Fitting a helical minibinder to a RusA family endonuclease

A binder at this site had to cover exposed nonpolar side chains while accommodating the polar and charged groups around them, which are costly to bury without partners. The target was a RusA family crossover junction endodeoxyribonuclease from Nitrospirota, and the binder had 75 residues. All structures and binding outcomes described here were computed, and none was measured.

Target sequence: MSAQELFLTLPIPPSINHQYATVNGRRILSSKGRHYKTTVAQLIMSTLTSSSLRSVLLENLHTHTLTLSVWFYFTSALRRDIDGGLKIAQDAICNAMEINDNRITTLHLYKAIDKDSPRMECALSIVQSSPLSRQKRKTAQRQSSQPSHFPFHRTRQ

Starting binder sequence: NIEADKEFFALFIRMLKKAEGDKELANELLKEYKKIKFTVKDLSKFLKSEIKKPSKEFSKLLRKFLKEVKKEKKQ

The binder's first two helices lay against a mostly helical target surface, with nonpolar M45, L48, L58, A96 and M97 among polar T38, Q42, T49, R54, S55 and E98. Each trial altered the working design, the best binder found up to that point.

Trial 1 combined D5Y, M15F and K18N. Binder D5 had paired with target R54 and S55, M15 had packed against target M45 and A96, and K18 had bonded to target N95 and E98. Incorporating the three was predicted to reduce affinity greatly, and no reliable pose emerged. Losing two salt bridges while enlarging a packed side chain offered a plausible but unresolved explanation.

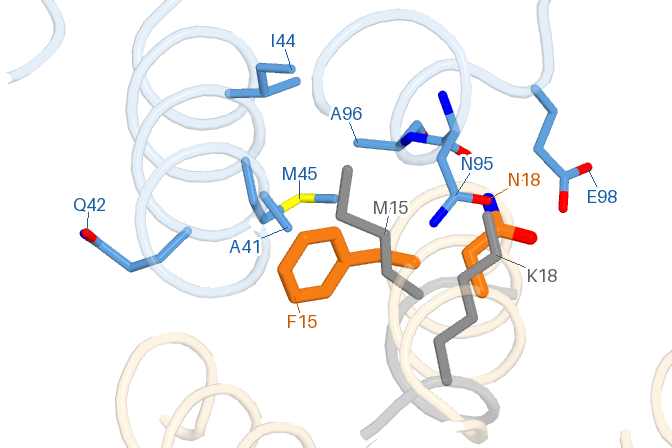
M15F and K18N overlaid on the earlier pose near target M45, N95 and E98, with old side chains gray, new ones orange and target residues blue. Here and below, any dashes link polar atoms that lie close in one sampled model; only those that persist from model to model count as bonds in the text.

Trial 2 introduced A4L, D5E and K35Q. Binder A4 had grazed target S55, D5 had engaged R54 and S55, and K35 had rested on target T49. The variant seemed, in the model, to bind about as strongly as the working design and was not kept. E5 retained the salt bridge and a hydrogen bond, and Q35 still reached T49, so the essential chemistry probably survived.

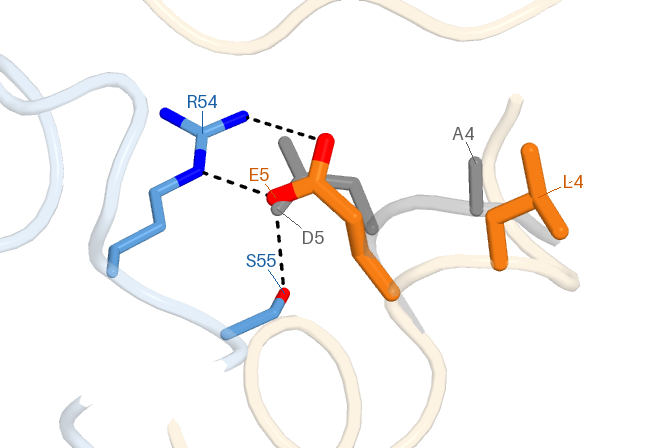
D5E and A4L beside target R54 and S55.

Trial 3 made L25H in helix 2, where leucine had packed against target T38. With this substitution, the modelled complex appeared more stable, and the variant became the working design. Histidine kept the T38 contact and added packing and a hydrogen bond to target Q42. A ring able to do both probably suited this polar patch better than a hydrocarbon.

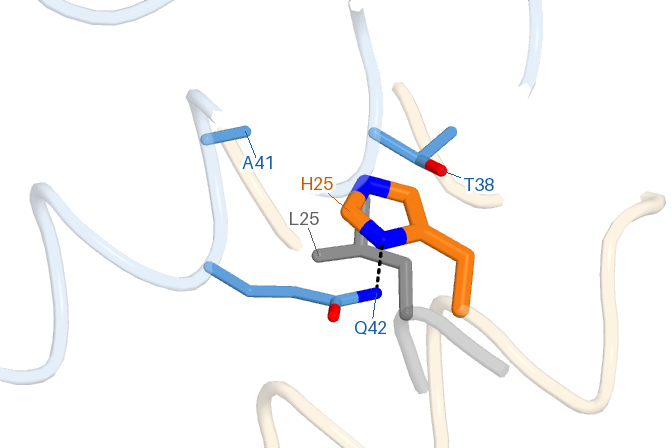
L25H beside target T38, A41 and Q42.

Trial 4 paired H25L with S49K. Binder H25 had contacted target T38 and Q42, while binder S49, in helix 3, had no steady partner. So edited, the binder was expected to bind less strongly. Leucine touched only T38, and K49 made no lasting contact. The lost Q42 hydrogen bond was the likely cause, in agreement with the preceding trial.

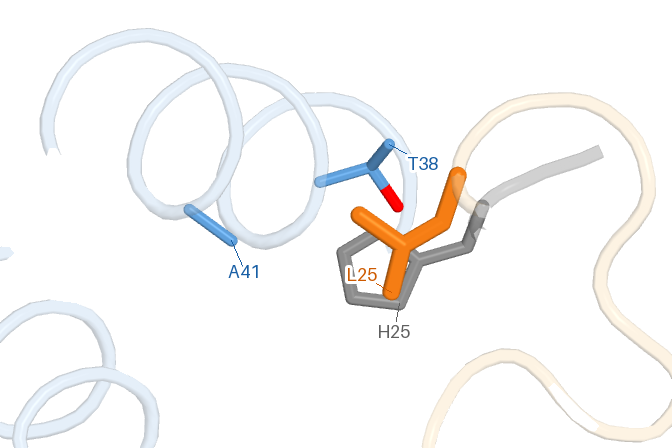
H25L near target T38 and A41, with the old binder overlaid on the new pose.

Trial 5 tested R14K in helix 1, where arginine had packed against target E98 and formed a salt bridge with it. Neither design was predicted to be the better binder, and arginine stayed. Lysine kept the packing without the bridge, suggesting that this ion pair contributed little.

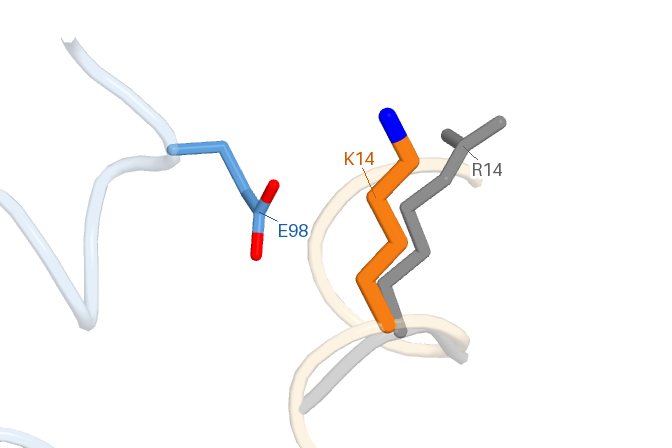
R14K beside target E98.

Trial 6 made F12L, replacing a helix 1 ring that lay against target M45. The change was predicted to hurt binding. Leucine still touched M45, so the contacts alone did not explain the result, although an aromatic face may cover methionine and its polarizable sulfur better.

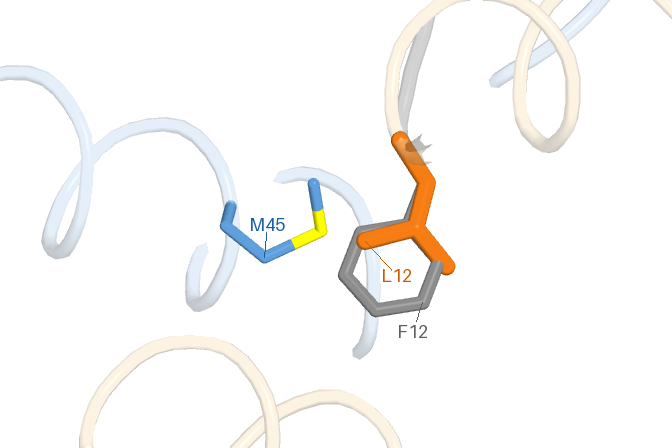
F12L beside target M45.

Trial 7 combined E28F and I36V. Binder E28 had packed against target Q42, and I36, in the loop after helix 2, against target T49. Incorporating the pair was predicted to boost affinity, and both were carried forward. F28 stayed on Q42, V36 reached target R54 as well as T49, and binder E32 gained a hydrogen bond to target S46. Broader packing at either position could have been responsible.

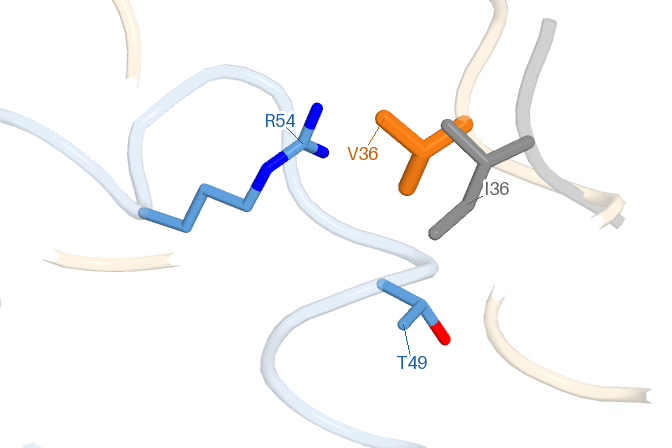
I36V beside target T49 and R54.

Trial 8 introduced A4H, L11H and E32K. Binder A4 had brushed target S55, L11 had packed against L58, M97 and E98, and E32 had hydrogen-bonded to target S46 and T49. The variant seemed, by computation, to bind far less strongly, and it had no dependable pose. A polar ring in a largely nonpolar contact and a reversed charge at a hydrogen-bonding position were both plausible causes.

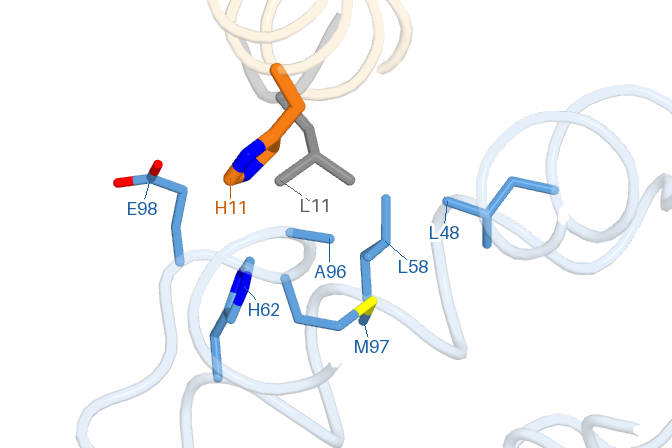
L11H overlaid on the earlier pose near target L58, M97 and E98.

Trial 9 paired F8I with L29K. Binder F8 had nestled among target M45, L48, T49, R54 and L58, and L29 had touched M45. Carrying both substitutions, the modelled complex appeared far less stable, and its pose was uncertain. Isoleucine may have underfilled the space left by the ring, or lysine may have brought an unpaired charge against M45.

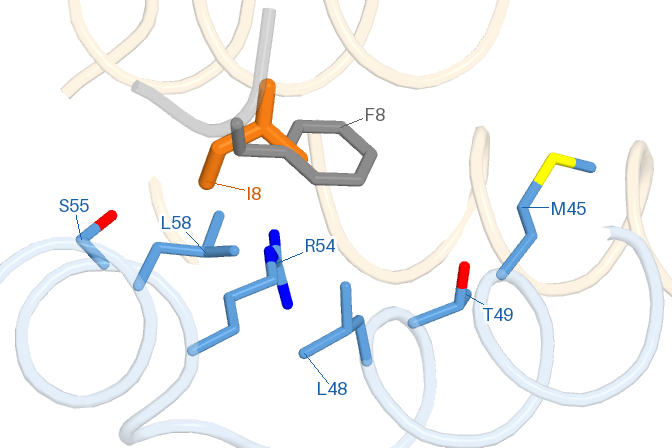
F8I near target M45, L48, T49, R54 and L58.

Trial 10 made A4G in the N-terminal loop, where alanine had only skimmed target S55. With this edit, the binder was expected to bind less strongly. Glycine formed a backbone hydrogen bond to S55, but binder F8 lost its contact with target L58. Added flexibility may have shifted the start of helix 1.

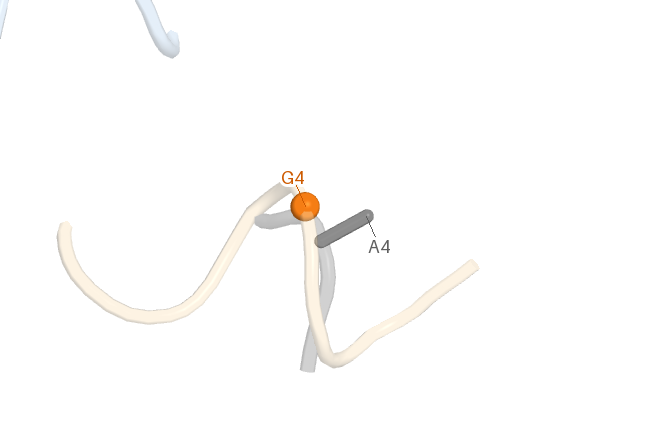
A4G, with no target residue close enough to be drawn.

Trial 11 tested V36Y, replacing the valine that packed against target T49 and R54. Of the two, the working design was predicted to be much the better binder. Tyrosine lost T49 and scarcely reached R54, and binder D5 no longer packed against R54. The large ring apparently could not occupy the space that valine had filled.

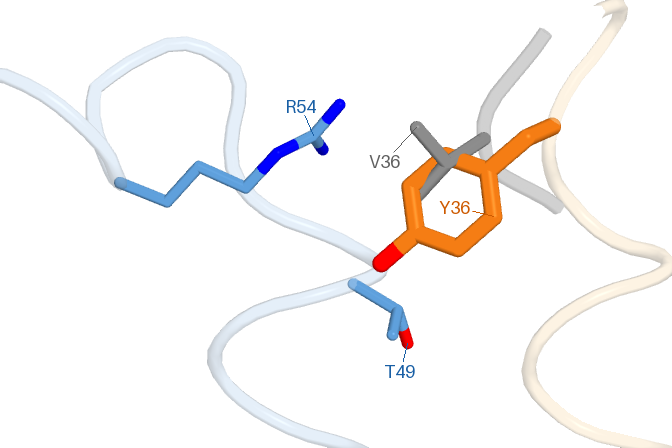
V36Y near target T49 and R54.

Trial 12 combined A4G, S44E and K71E. Binder A4 had grazed target S55, while S44 and K71, in helices 3 and 4, had no steady target contacts. The change was predicted to help binding, and all three were carried forward. Neither glutamate engaged the target, but binder R14 regained its salt bridge to target E98 and M15 reached target A41. Since A4G alone had been unfavorable, the glutamates probably mattered, perhaps through overall charge or the binder's fold. The contacts did not settle this.

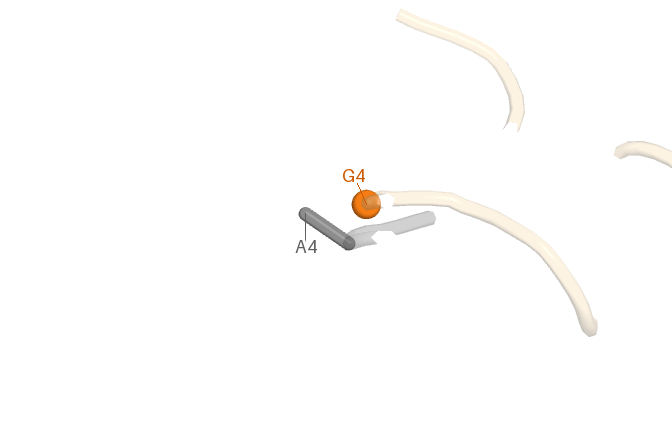
A4G, with no target residue within drawing range.

Trial 13 paired F8L with L11E. Binder F8 had filled the patch between target M45 and L58, and L11 had packed against target M97 and E98. Incorporating both was predicted to reduce affinity sharply, leaving no trustworthy pose. The smaller residue at position 8 may have left a gap, and E11 would have put a negative charge beside E98.

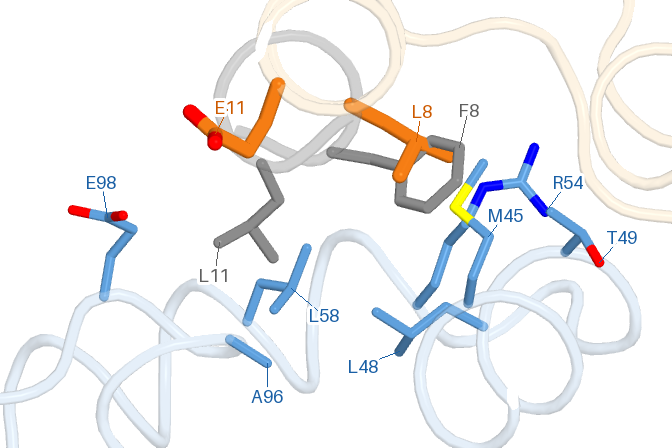
F8L and L11E overlaid on the earlier pose near target M45, L48, L58 and E98.

Trial 14 made T39D at a binder loop position with no steady target contact. The variant seemed, in the model, to bind less strongly, though this was not certain. Aspartate also made no lasting contact, so the interface offered no explanation.

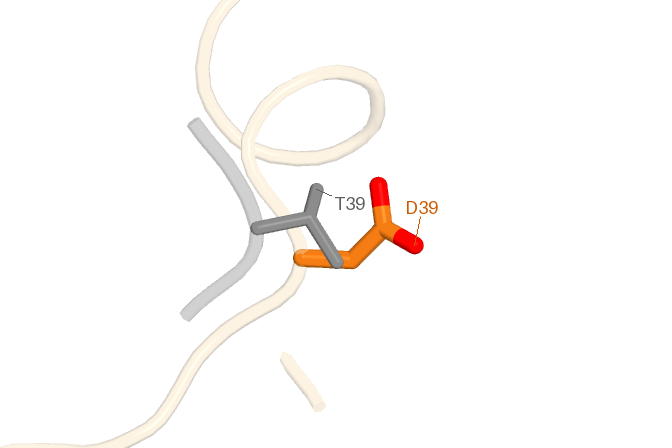
T39D, with no target residue near enough to be shown.

Trial 15 applied F12L to the updated working design, whose phenylalanine still lay against target M45. The modelled complex appeared less stable. This time leucine had no steady target contact, and binder K35 lost target T49. The smaller side chain probably covered M45 less reliably than the ring.

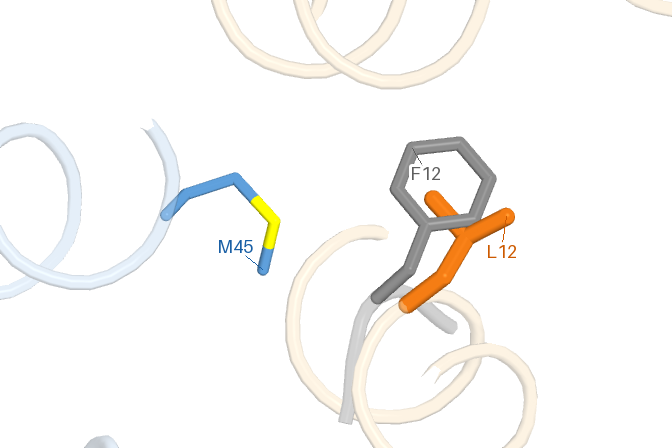
F12L near target M45.

Trial 16 tested H25K, replacing the histidine that touched target T38 and hydrogen-bonded to Q42. So edited, the binder was expected to bind far less strongly. Lysine packed against T38 and hydrogen-bonded to it but, like leucine, missed Q42. A hydrogen bond as such seemed insufficient, and the ring's fit against Q42 probably mattered.

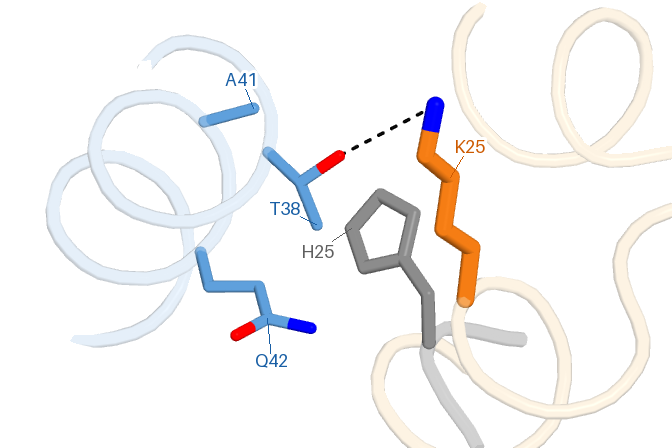
H25K near target T38, A41 and Q42.

Trial 17 introduced F12L, I13A and R14K. Binder F12 had touched target M45, I13 had no steady partner, and R14 had paired with target E98. The working design was predicted to be the better binder. L12 still met M45, while K14 lost the salt bridge. Given the earlier single substitutions, F12L was a likelier cause than R14K, and the effect of I13A remained unknown.

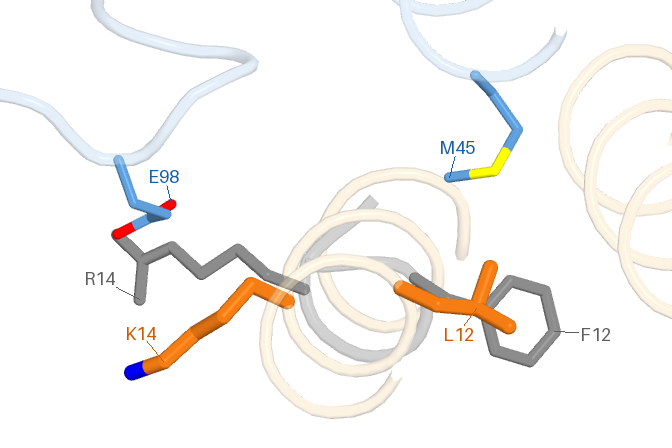
R14K and F12L beside target E98 and M45.

Trial 18 combined E7I, F12L and T39D. Binder E7 had packed against target L58 and hydrogen-bonded to H62, F12 had touched target M45, and T39 had no steady contact. The change was predicted to hurt binding. I7 packed against L58 and H62 without the hydrogen bond, the pose shifted, and binder D5 lost its salt bridge to target R54. With the other two substitutions already suspect, E7I could not be judged separately.

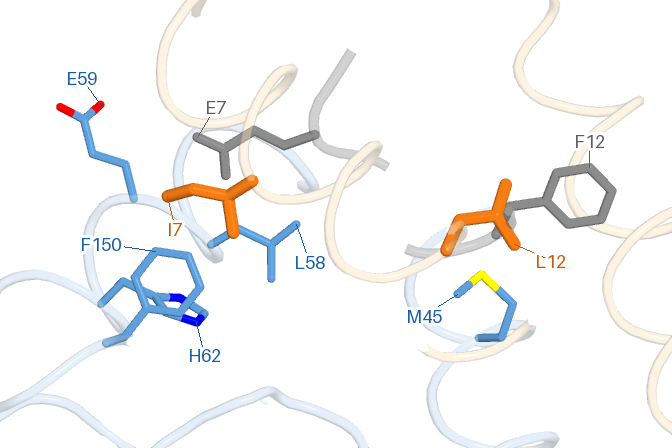
E7I and F12L near target M45, L58, E59 and H62.

The best design overall came from trial 12 and carried A4G, L25H, E28F, I36V, S44E and K71E. It was predicted to bind far better than the starting design, with a confidently modelled interface.

Final binder sequence: NIEGDKEFFALFIRMLKKAEGDKEHANFLLKEYKKVKFTVKDLEKFLKSEIKKPSKEFSKLLRKFLKEVKEEKKQ

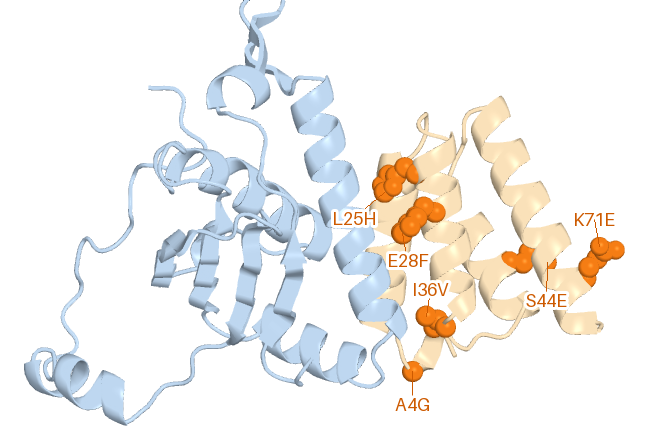
The final complex, with the target pale blue, the binder pale orange and side chains that differ from the start shown as orange spheres.

The predictions favored a nonpolar center built from binder F8, F12, M15 and L29 around target M45, with L11 against target M97. The case for an aromatic ring was clearest at position 12, since the others had changed only in combinations. At the edges, the models favored histidine at 25 to bridge target T38 and Q42, and a compact nonpolar residue at 36 against target T49 and R54, adopted together with F28 on Q42. The best design also kept an acid at 5 for target R54, E32 for target S46 and T49, and K18 for target N95 and E98, while position 14 accepted arginine or lysine. The predictions argued against smaller side chains at 8 and 12, polar or charged ones at 11 and 29, leucine or lysine at 25, and a bulky ring at 36.